# Fitting a helical minibinder to the strands of Hcp

The site on Hcp, the type VI secretion system tube protein of Pseudomonadota, posed a problem of mixed chemistry. Its strands displayed aromatic and aliphatic side chains among polar groups, so a helical binder had to cover greasy surface without leaving hydrogen-bonding atoms buried and unpaired.

Target sequence: MKPVSTCLLNIATASTLLLTPLASHAAVDMFLLLDGIRGETLDDSYNKEGGIDILAWSEGLSQSGTTHLGGAGGAGRSNVQDLSITKYMDSSSPALRLLVANGQNIETATLIVRKAGGNQLEYFRIDLKNIIVTSVSAGGSGGEDRLTENVSLNFSEVTWTYTPSDREGNALTPISVGWNIAENKEI

Starting 94-residue binder: DLREFVEAFAQFMNVFIFVLQAKSGKSSPRLRRQARRMARRLRDNGPEEIIDRLRRIANGDGDDDDRRRRRFAREFAFIMEHMQEFIQEFLDEE

In silico complex, binder last:
């Protein structure tokens, strides 16, 4: 009859080893680049550009019932000319609040959605033109001793660039589609 | 009118971003449940009909022979199909 303690140790050891190689594989990173406005990302690719770390989509100011779920809710109409995001409060926060108050345009912005890990494929790049910050509102705690805020942007042009990947995670040829909202036509 | 398709694409994109966040190793159970609700709602609202309409425009069906409009439709349909497949894989994981 085998000792029970030996069997328990073998089971625990095997479970621990199975989980080690997959750390961080499912993570995604999201960044916002706003012309003339610097954030605080520590990402190697976007630190020098003053990128802003993005936590989640949000539905602007209208969906109080969804904030307890840790992200933007899907109630109400999605509008292609509006983008709502959740971010930690950072060095960009005072500038964003000033832009709400004065209505001044930002010429360009880029949102990046990137696969984390060793082969950091950018799934999407979203390029925006003629941006107005329509609202900034304080969120609750982000669960990490940092305050969050929701930011809503309005814009006149958008271009989505999608990058598919092969089975090994290598980038394939990107595909872009653009829309001019002000003129209601494709770019 | 192509505006309808751009608005549908924005809805797909919103769901896709939530699904990407939910698949992150840092996601909360609440975020994962919300992403599943959003993905199911998108699926139930007939996304295949929008994609099929784009494919018909891309193939020149109907009266529209505008080359730019056909290219636009082809590229939107391609992206929307890829997002839909990714969203469906997320739904199938449980």
């Amino acid at each position: 009859m085998k000792p029970v303690s030996t069997c328990l140790l073998n089971i625990a050891t095997a479970s621990t080893l199975l989980l080690t190689p997959l750390a961080s594989h499912a993570a995604v990173d999201m960044f916002l680049l706003l012309d003339g406005i610097r954030g605080e990302t520590l990402d190697d690719s976007y630190n020098k550009e003053g990128g802003i770390d993005i936590l989640a989509w949000s539905e602007g100011l209208s969906q109080s019932g969804t904030t307890h779920l840790g992200g933007a809710g899907g109630a109400g109409r999605s509008n292609v000319q509006d983008l709502s995001i959740t971010k930690y409060m950072d060095s960009s926060s005072p500038a964003l609040r000033l832009l709400v108050a004065n209505g001044q345009n930002i010429e360009t912005a880029t949102l990046i959605v990137r696969k984390a890990g060793g082969n950091q494929l950018e799934y999407f790049r979203i390029d925006l033109k003629n941006i107005i910050v329509t609202s900034v509102s304080a969120g609750g705690s982000g669960g990490e001793d940092r305050l969050t805020e929701n930011v809503s942007l309005n814009f006149s042009e958008v271009t989505w660039t999608y990058t598919p990947s092969d089975r090994e995670g290598n980038a394939l040829t990107p595909i872009s589609v653009g829309w001019n909202i002000a003129e209601n036509k494709e770019i | 009118d192509l505006r309808e398709f751009v608005e549908a694409f924005a809805q797909f994109m919103n769901v896709f971003i939530f699904v990407l966040q939910a698949k992150s190793g840092k996601s909360s159970p609440r975020l994962r449940r919300q992403a599943r609700r959003m993905a199911r709602r998108l699926r139930d609202n007939g996304p295949e009909e929008i994609i099929d309409r784009l494919r018909r425009i891309a193939n020149g069906d109907g009266d529209d022979d505008d080359r730019r409009r056909r290219r636009f439709a082809r590229e939107f349909a391609f992206i929307m199909e890829h997002m839909q497949e990714f969203i469906q894989e997320f739904l199938d994981e449980e």

All structures and outcomes here are model predictions, untested by experiment.

The starting binder used mainly its first and fourth helices, meeting target residues including Trp57, Phe124, Trp160, Tyr162 and Trp179. At each step, a script mutated the incumbent, the best design so far. Mutations came in threes, so no outcome could be assigned to one alone.

## Step 1: L2F, V6S, S28P

In the presence of L2F, V6S and S28P, predicted binding was greatly diminished. Binder Leu2 and Val6 had both rested against target Trp179, while binder Ser28 had no steady partner. The variant could not be placed reliably, perhaps because serine covered that hydrophobic surface poorly. The start remained the incumbent.

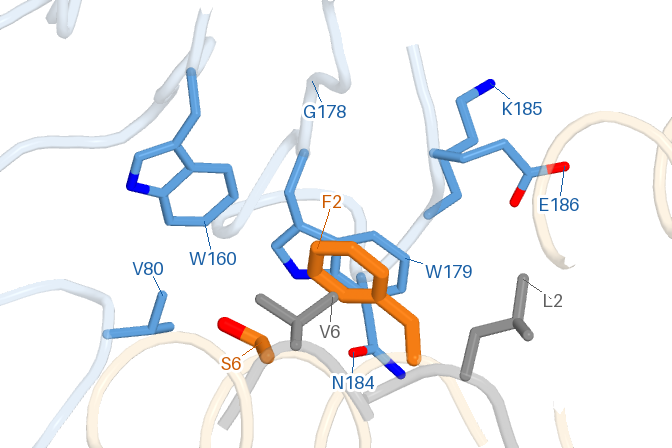
L2F and V6S are overlaid on the earlier pose near target Val80, Trp160 and Trp179, with old side chains gray, new ones orange and target residues blue. Dashes in these pictures mark polar contacts in a single prediction; a bond that most other predictions lack is treated as absent in the text.

## Step 2: F9W, Q34T, R37Y

F9W, Q34T and R37Y sent predicted affinity sharply down and were discarded. Of these binder positions, only Phe9 had held a steady contact, with target Trp160. A larger ring may have crowded it, although no dependable complex emerged to show this.

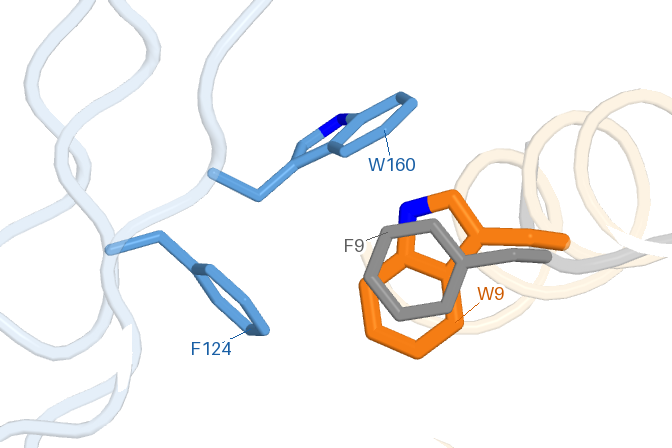
F9W is overlaid on the earlier pose beside target Phe124 and Trp160.

## Step 3: V6T, S24E, E75L

In this model, V6T, S24E and E75L left the design far worse at binding, and were dropped. Binder Ser24 had shared a backbone hydrogen bond with target Ala26, and binder Glu75 had touched target Ile175. The new placement was uncertain, but threonine may have brought an unpaired hydroxyl into valine's nonpolar surroundings.

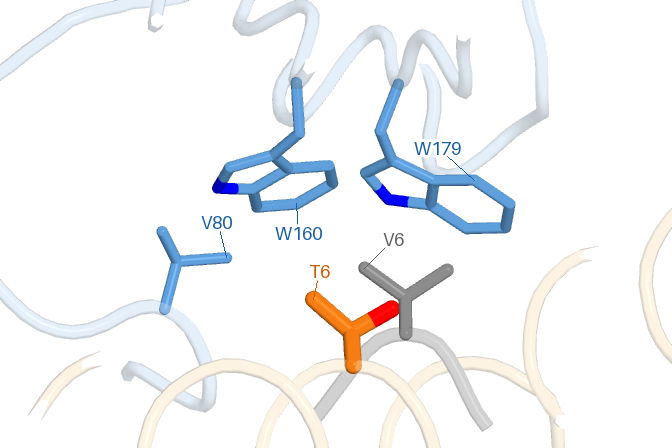
V6T is shown with target Val80, Trp160 and Trp179.

## Step 4: R3G, F72E, I79L

With R3G, F72E and I79L, modelled binding appeared much weaker, so the incumbent stayed. Binder Phe72 had covered target Trp179 and Glu186, while binder Ile79 had sat among target Phe124, Tyr162, Ile175 and Val177. No reliable arrangement emerged. The new glutamate might have repelled target Glu186, and glycine might have loosened the first helix.

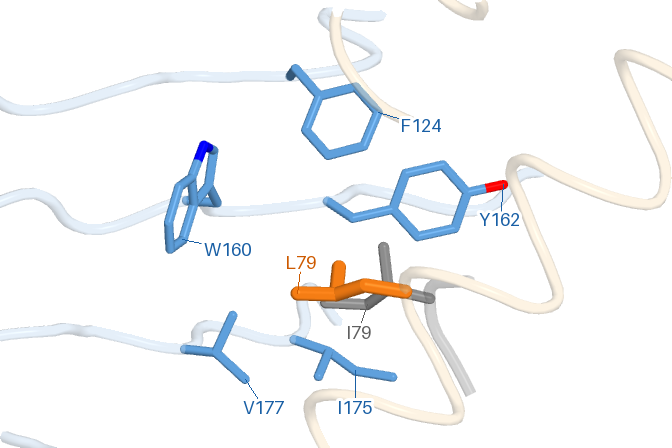
I79L is overlaid on the earlier pose among target Phe124, Tyr162, Ile175 and Val177.

## Step 5: L2R, F9L, Q11S

For L2R, F9L and Q11S, computed affinity went steeply down, and the set was rejected. The original side chains had met target Trp179, Trp160 and Ser78, respectively. New contacts could not be assigned, but added charge and a lost ring plausibly suited the tryptophans less well.

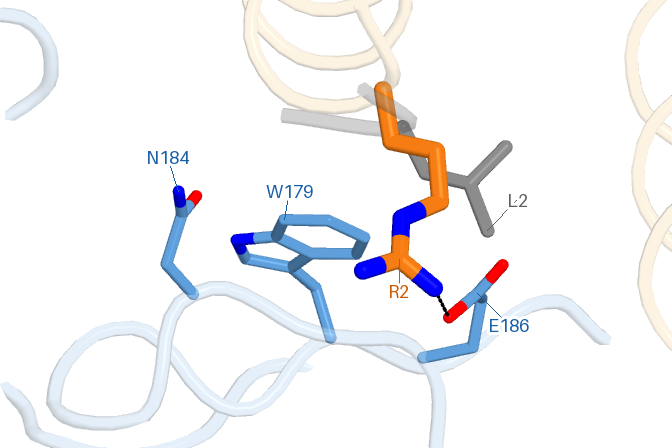
L2R is shown with target Trp179, Asn184 and Glu186.

## Step 6: R3Q, Q34F, H82D

The model rated the design far worse at binding after R3Q, Q34F and H82D, and none was kept. Binder Arg3 had touched target Asn184, and binder His82 had leaned on target Tyr162. Aspartate, a poor helix former, may have been an unsuitable neighbour for that ring, though the complex was unresolved.

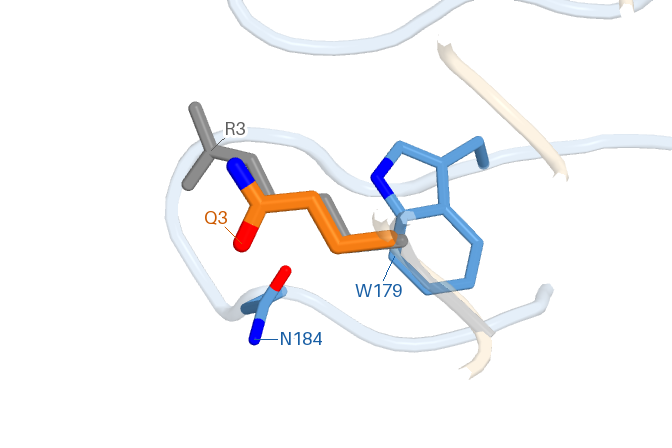
R3Q is overlaid on the earlier pose near target Trp179 and Asn184.

## Step 7: V6D, S24W, F78Y

In the presence of V6D, S24W and F78Y, predicted binding fell heavily, leaving the incumbent unchanged. Binder Ser24 had lain against target Ala27, and binder Phe78 against target Ile175. The variant had no trustworthy placement; the cost of burying charge at binder position 6 was one possible cause.

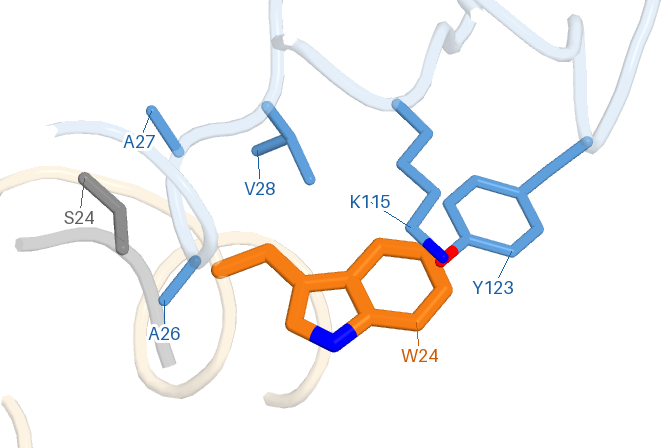
S24W is overlaid on the earlier pose near target Ala26, Ala27 and Val28.

## Step 8: V6A, R30F, R37L

V6A, R30F and R37L drove expected affinity far down and were discarded. Both arginines lay on the binder's second helix, where Arg30 merely grazed target His68. Alanine may have left a gap beside the target's tryptophans, but the new geometry was uncertain.

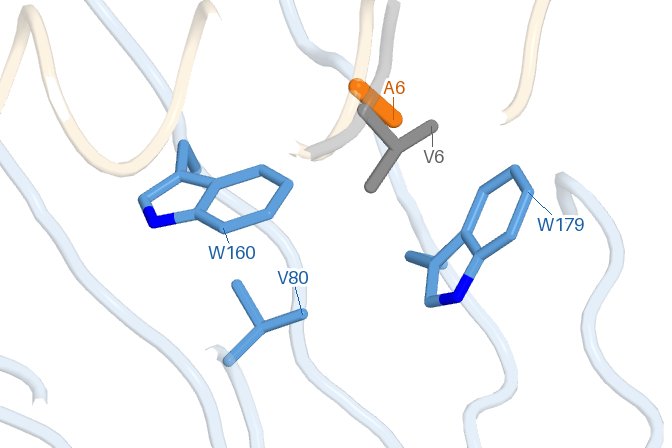
V6A is shown with target Val80, Trp160 and Trp179.

## Step 9: R3Q, I50R, E75N

In this model, R3Q, I50R and E75N left the design better at binding, making it the incumbent. Binder Gln3 added a hydrogen bond to target Asn184 and contact with Trp179. Binder Asn75 stayed against target Ile175 and hydrogen-bonded to the backbone of Ser176, while binder Arg50 had no steady partner.

The binder also shifted, its Phe72 reaching target Val177 and its Phe76 leaving target Trp160. The paired amides plausibly helped, although R3Q had also belonged to the losing set in step 6.

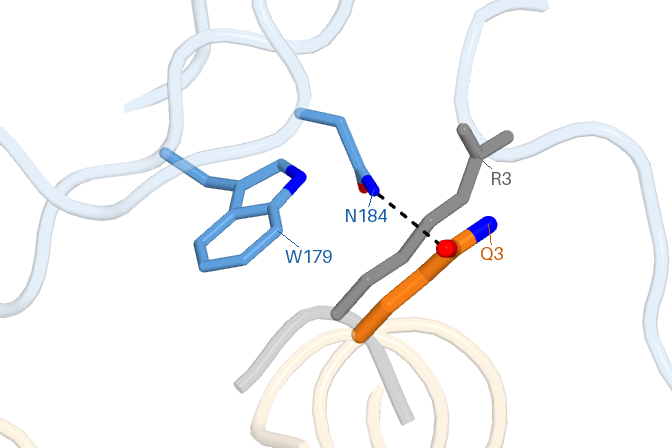
R3Q is shown with target Trp179 and Asn184.

## Step 10: M13F, N14K, N75L

With M13F, N14K and N75L, modelled binding was greatly diminished, and the incumbent held. Binder Met13 had fitted among target Trp57, Phe124 and Ile126, where a rigid ring might have been awkward. No dependable structure resulted, but leucine could not have reproduced the side-chain hydrogen bonding of binder Asn75.

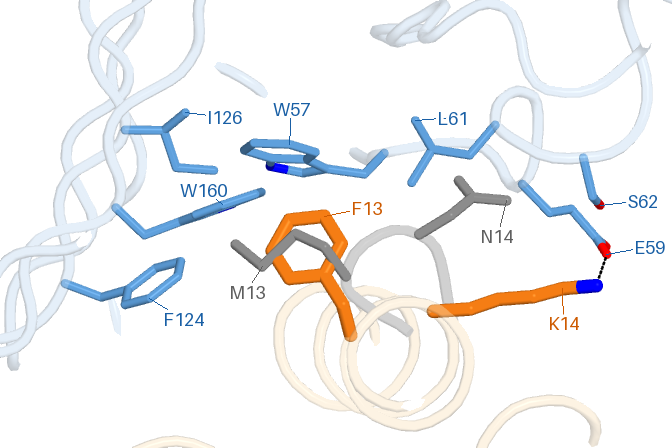
M13F and N14K are shown with target Trp57, Glu59, Phe124 and Ile126.

## Step 11: Q3Y, K23F, M83W

Q3Y, K23F and M83W took predicted affinity sharply down and were dropped. Binder Gln3 had bonded to target Asn184, and binder Met83 had touched target Phe124. Aromatic bulk may have disrupted either contact, though the variant's position remained unclear.

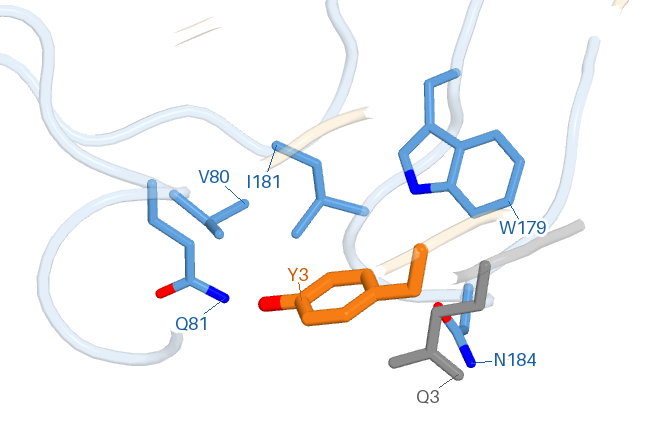
Q3Y is shown with target Val80, Trp179 and Asn184.

## Step 12: M13Q, F78E, I79M

After M13Q, F78E and I79M, the design appeared better at binding in the model, and all were carried forward. Binder Gln13 kept target Phe124, gave up Trp57 and Ile126, and hydrogen-bonded to Trp160. Binder Glu78 retained target Ile175 but lost Pro164, while binder Met79 traded target Phe124 for Trp160 and Ser176. A paired amide and a flexible, unbranched methionine may together have suited the surface around that tryptophan.

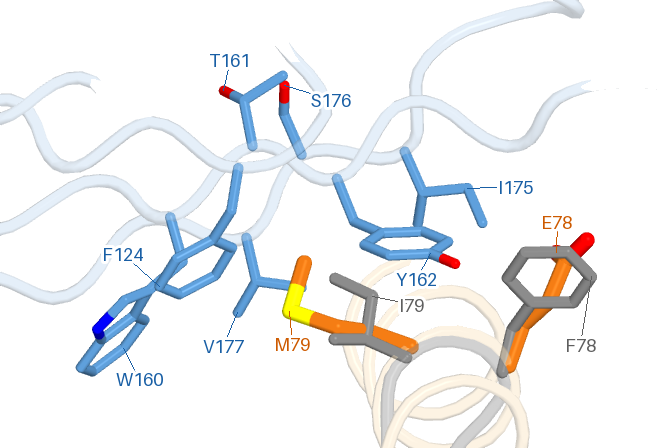
I79M and F78E are shown with target Trp160, Tyr162, Ile175 and Val177.

## Step 13: Q21M, K23M, H82F

In the presence of Q21M, K23M and H82F, computed binding was far weaker, so the set was rejected. Binder Gln21 had hydrogen-bonded to the backbone of target Trp57, a role methionine was ill equipped to fill. Without a reliable complex, that explanation stayed tentative.

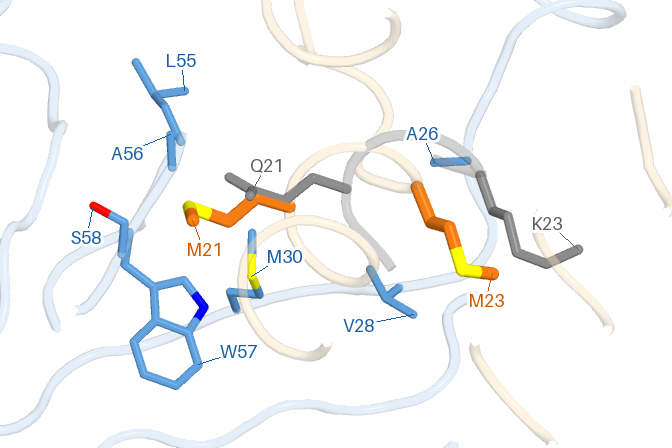
Q21M and K23M are shown with target Ala26, Met30, Ala56 and Trp57.

## Step 14: A10I, S24D, G25P

For A10I, S24D and G25P, predicted affinity was about flat, and the incumbent stayed. Unlike alanine, binder Ile10 reached target Gln81 and Trp160, but binder Val6 lost target Val80, possibly cancelling the gain. In the binder's loop, Asp24 kept the contact with target Ala27, and the proline only brushed target His25.

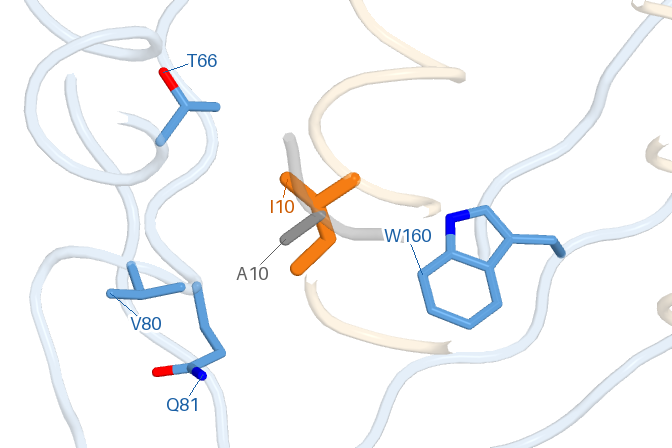
A10I is shown with target Val80, Gln81 and Trp160.

## Step 15: Q3I, L20F, Q21H

In this model, Q3I, L20F and Q21H left the design worse at binding, and were not kept. Binder Phe20 exchanged target Val28 for Lys115 while retaining Tyr123. Replacing the glutamines removed hydrogen bonds to target Asn184 and the Trp57 backbone, which may have outweighed any new packing.

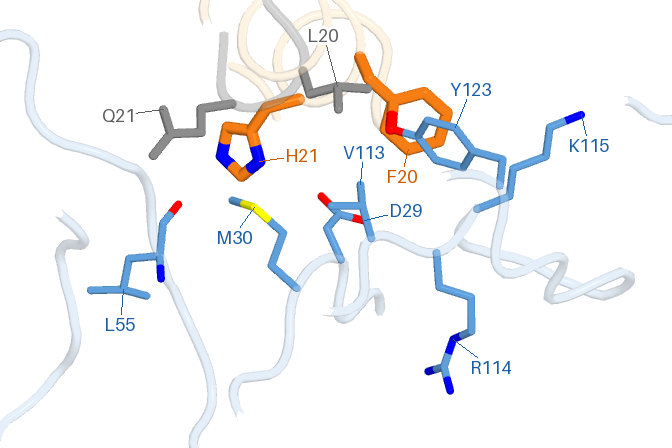
Q21H and L20F are shown with target Met30, Leu55, Lys115 and Tyr123.

## Step 16: N14Y, H82W, F86K

With N14Y, H82W and F86K, predicted binding was greatly diminished, and the incumbent remained. Binder Tyr14 gained a hydrogen bond to the backbone of target Leu61, and binder Trp82 reached target Tyr123 as well as Tyr162. Binder position 86 still lacked a steady partner. These contacts did not explain the loss.

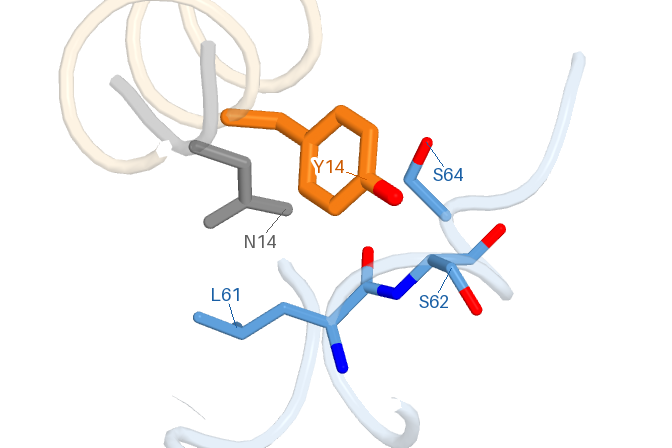
N14Y is shown with target Leu61, Ser62 and Ser64.

## Step 17: L2K, V6F, Q34L

L2K, V6F and Q34L pushed computed affinity far down and were discarded. Binder Leu2 and Val6 had both lain against target Trp179. The variant could not be positioned with confidence; charge at one site or bulk at the other may have spoiled the fit.

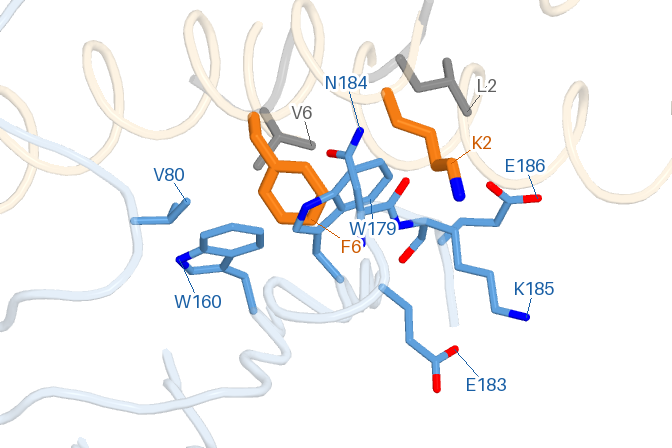
V6F and L2K are overlaid on the earlier pose near target Val80, Trp179 and Glu186.

## Step 18: L20Y, H82L, F86V

The model rated the design better at binding after L20Y, H82L and F86V, and it became the incumbent. Binder Tyr20 swapped target Val28 for Lys115 and kept Tyr123, as phenylalanine had in step 15, so those contacts alone did not ensure a gain. Binder Leu82 added target Ile175 to Tyr162, which binder Val86 just grazed.

The binder shifted, bringing its Phe16 onto target Tyr123 and breaking its Asn75 hydrogen bond. Broader hydrophobic packing plausibly compensated.

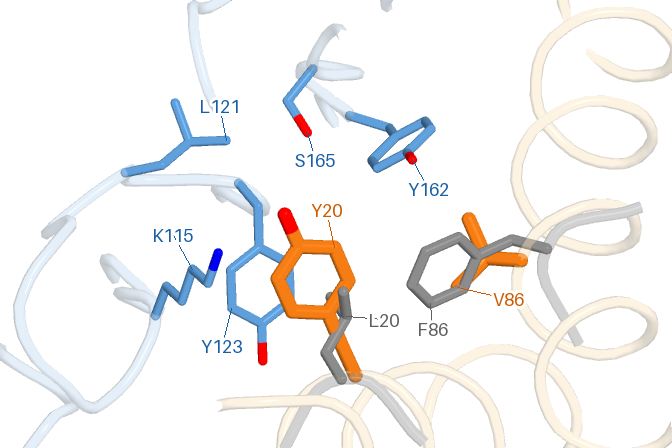
L20Y and F86V are shown near target Lys115, Tyr123 and Tyr162, with the old binder overlaid on the new pose.

## The best design

The best design combined the mutations of steps 9, 12 and 18. Its predicted binding was far better than the start's, and its interface was modelled with confidence.

Final sequence: DLQEFVEAFAQFQNVFIFVYQAKSGKSSPRLRRQARRMARRLRDNGPEERIDRLRRIANGDGDDDDRRRRRFARNFAEMMELMQEVIQEFLDEE

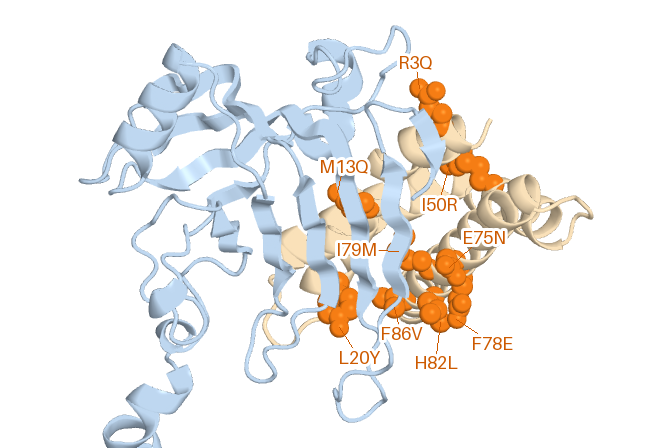
The final complex is shown with the target pale blue, the binder pale orange and side chains that differ from the start as orange spheres.

## What Hcp wanted from a binder

The predictions favored hydrophobic coverage from two helices. Binder Leu2, Val6 and Phe72 covered target Trp179, while binder Phe9 and Met79 met target Trp160. Binder Phe16 and Tyr20 set rings against target Tyr123, binder Ile17 and Phe18 covered target Trp57, and binder Met79 and Leu82 spanned target Tyr162 and Ile175. Within that face, the favored design placed amides where they had partners, with binder Gln3 bonding to target Asn184 and binder Gln13 to target Trp160.

The predictions disfavored every set that replaced binder Leu2, Val6, Phe9, Gln21 or Phe72. At binder position 6, smaller, larger, polar and charged replacements all accompanied large losses, as did aspartate, phenylalanine or tryptophan at 82 and leucine at 75. Because these mutations never came alone, they marked risks rather than proven causes. Overall, the predictions favored closely fitted nonpolar side chains and paired amides over simply adding bulk or contacts.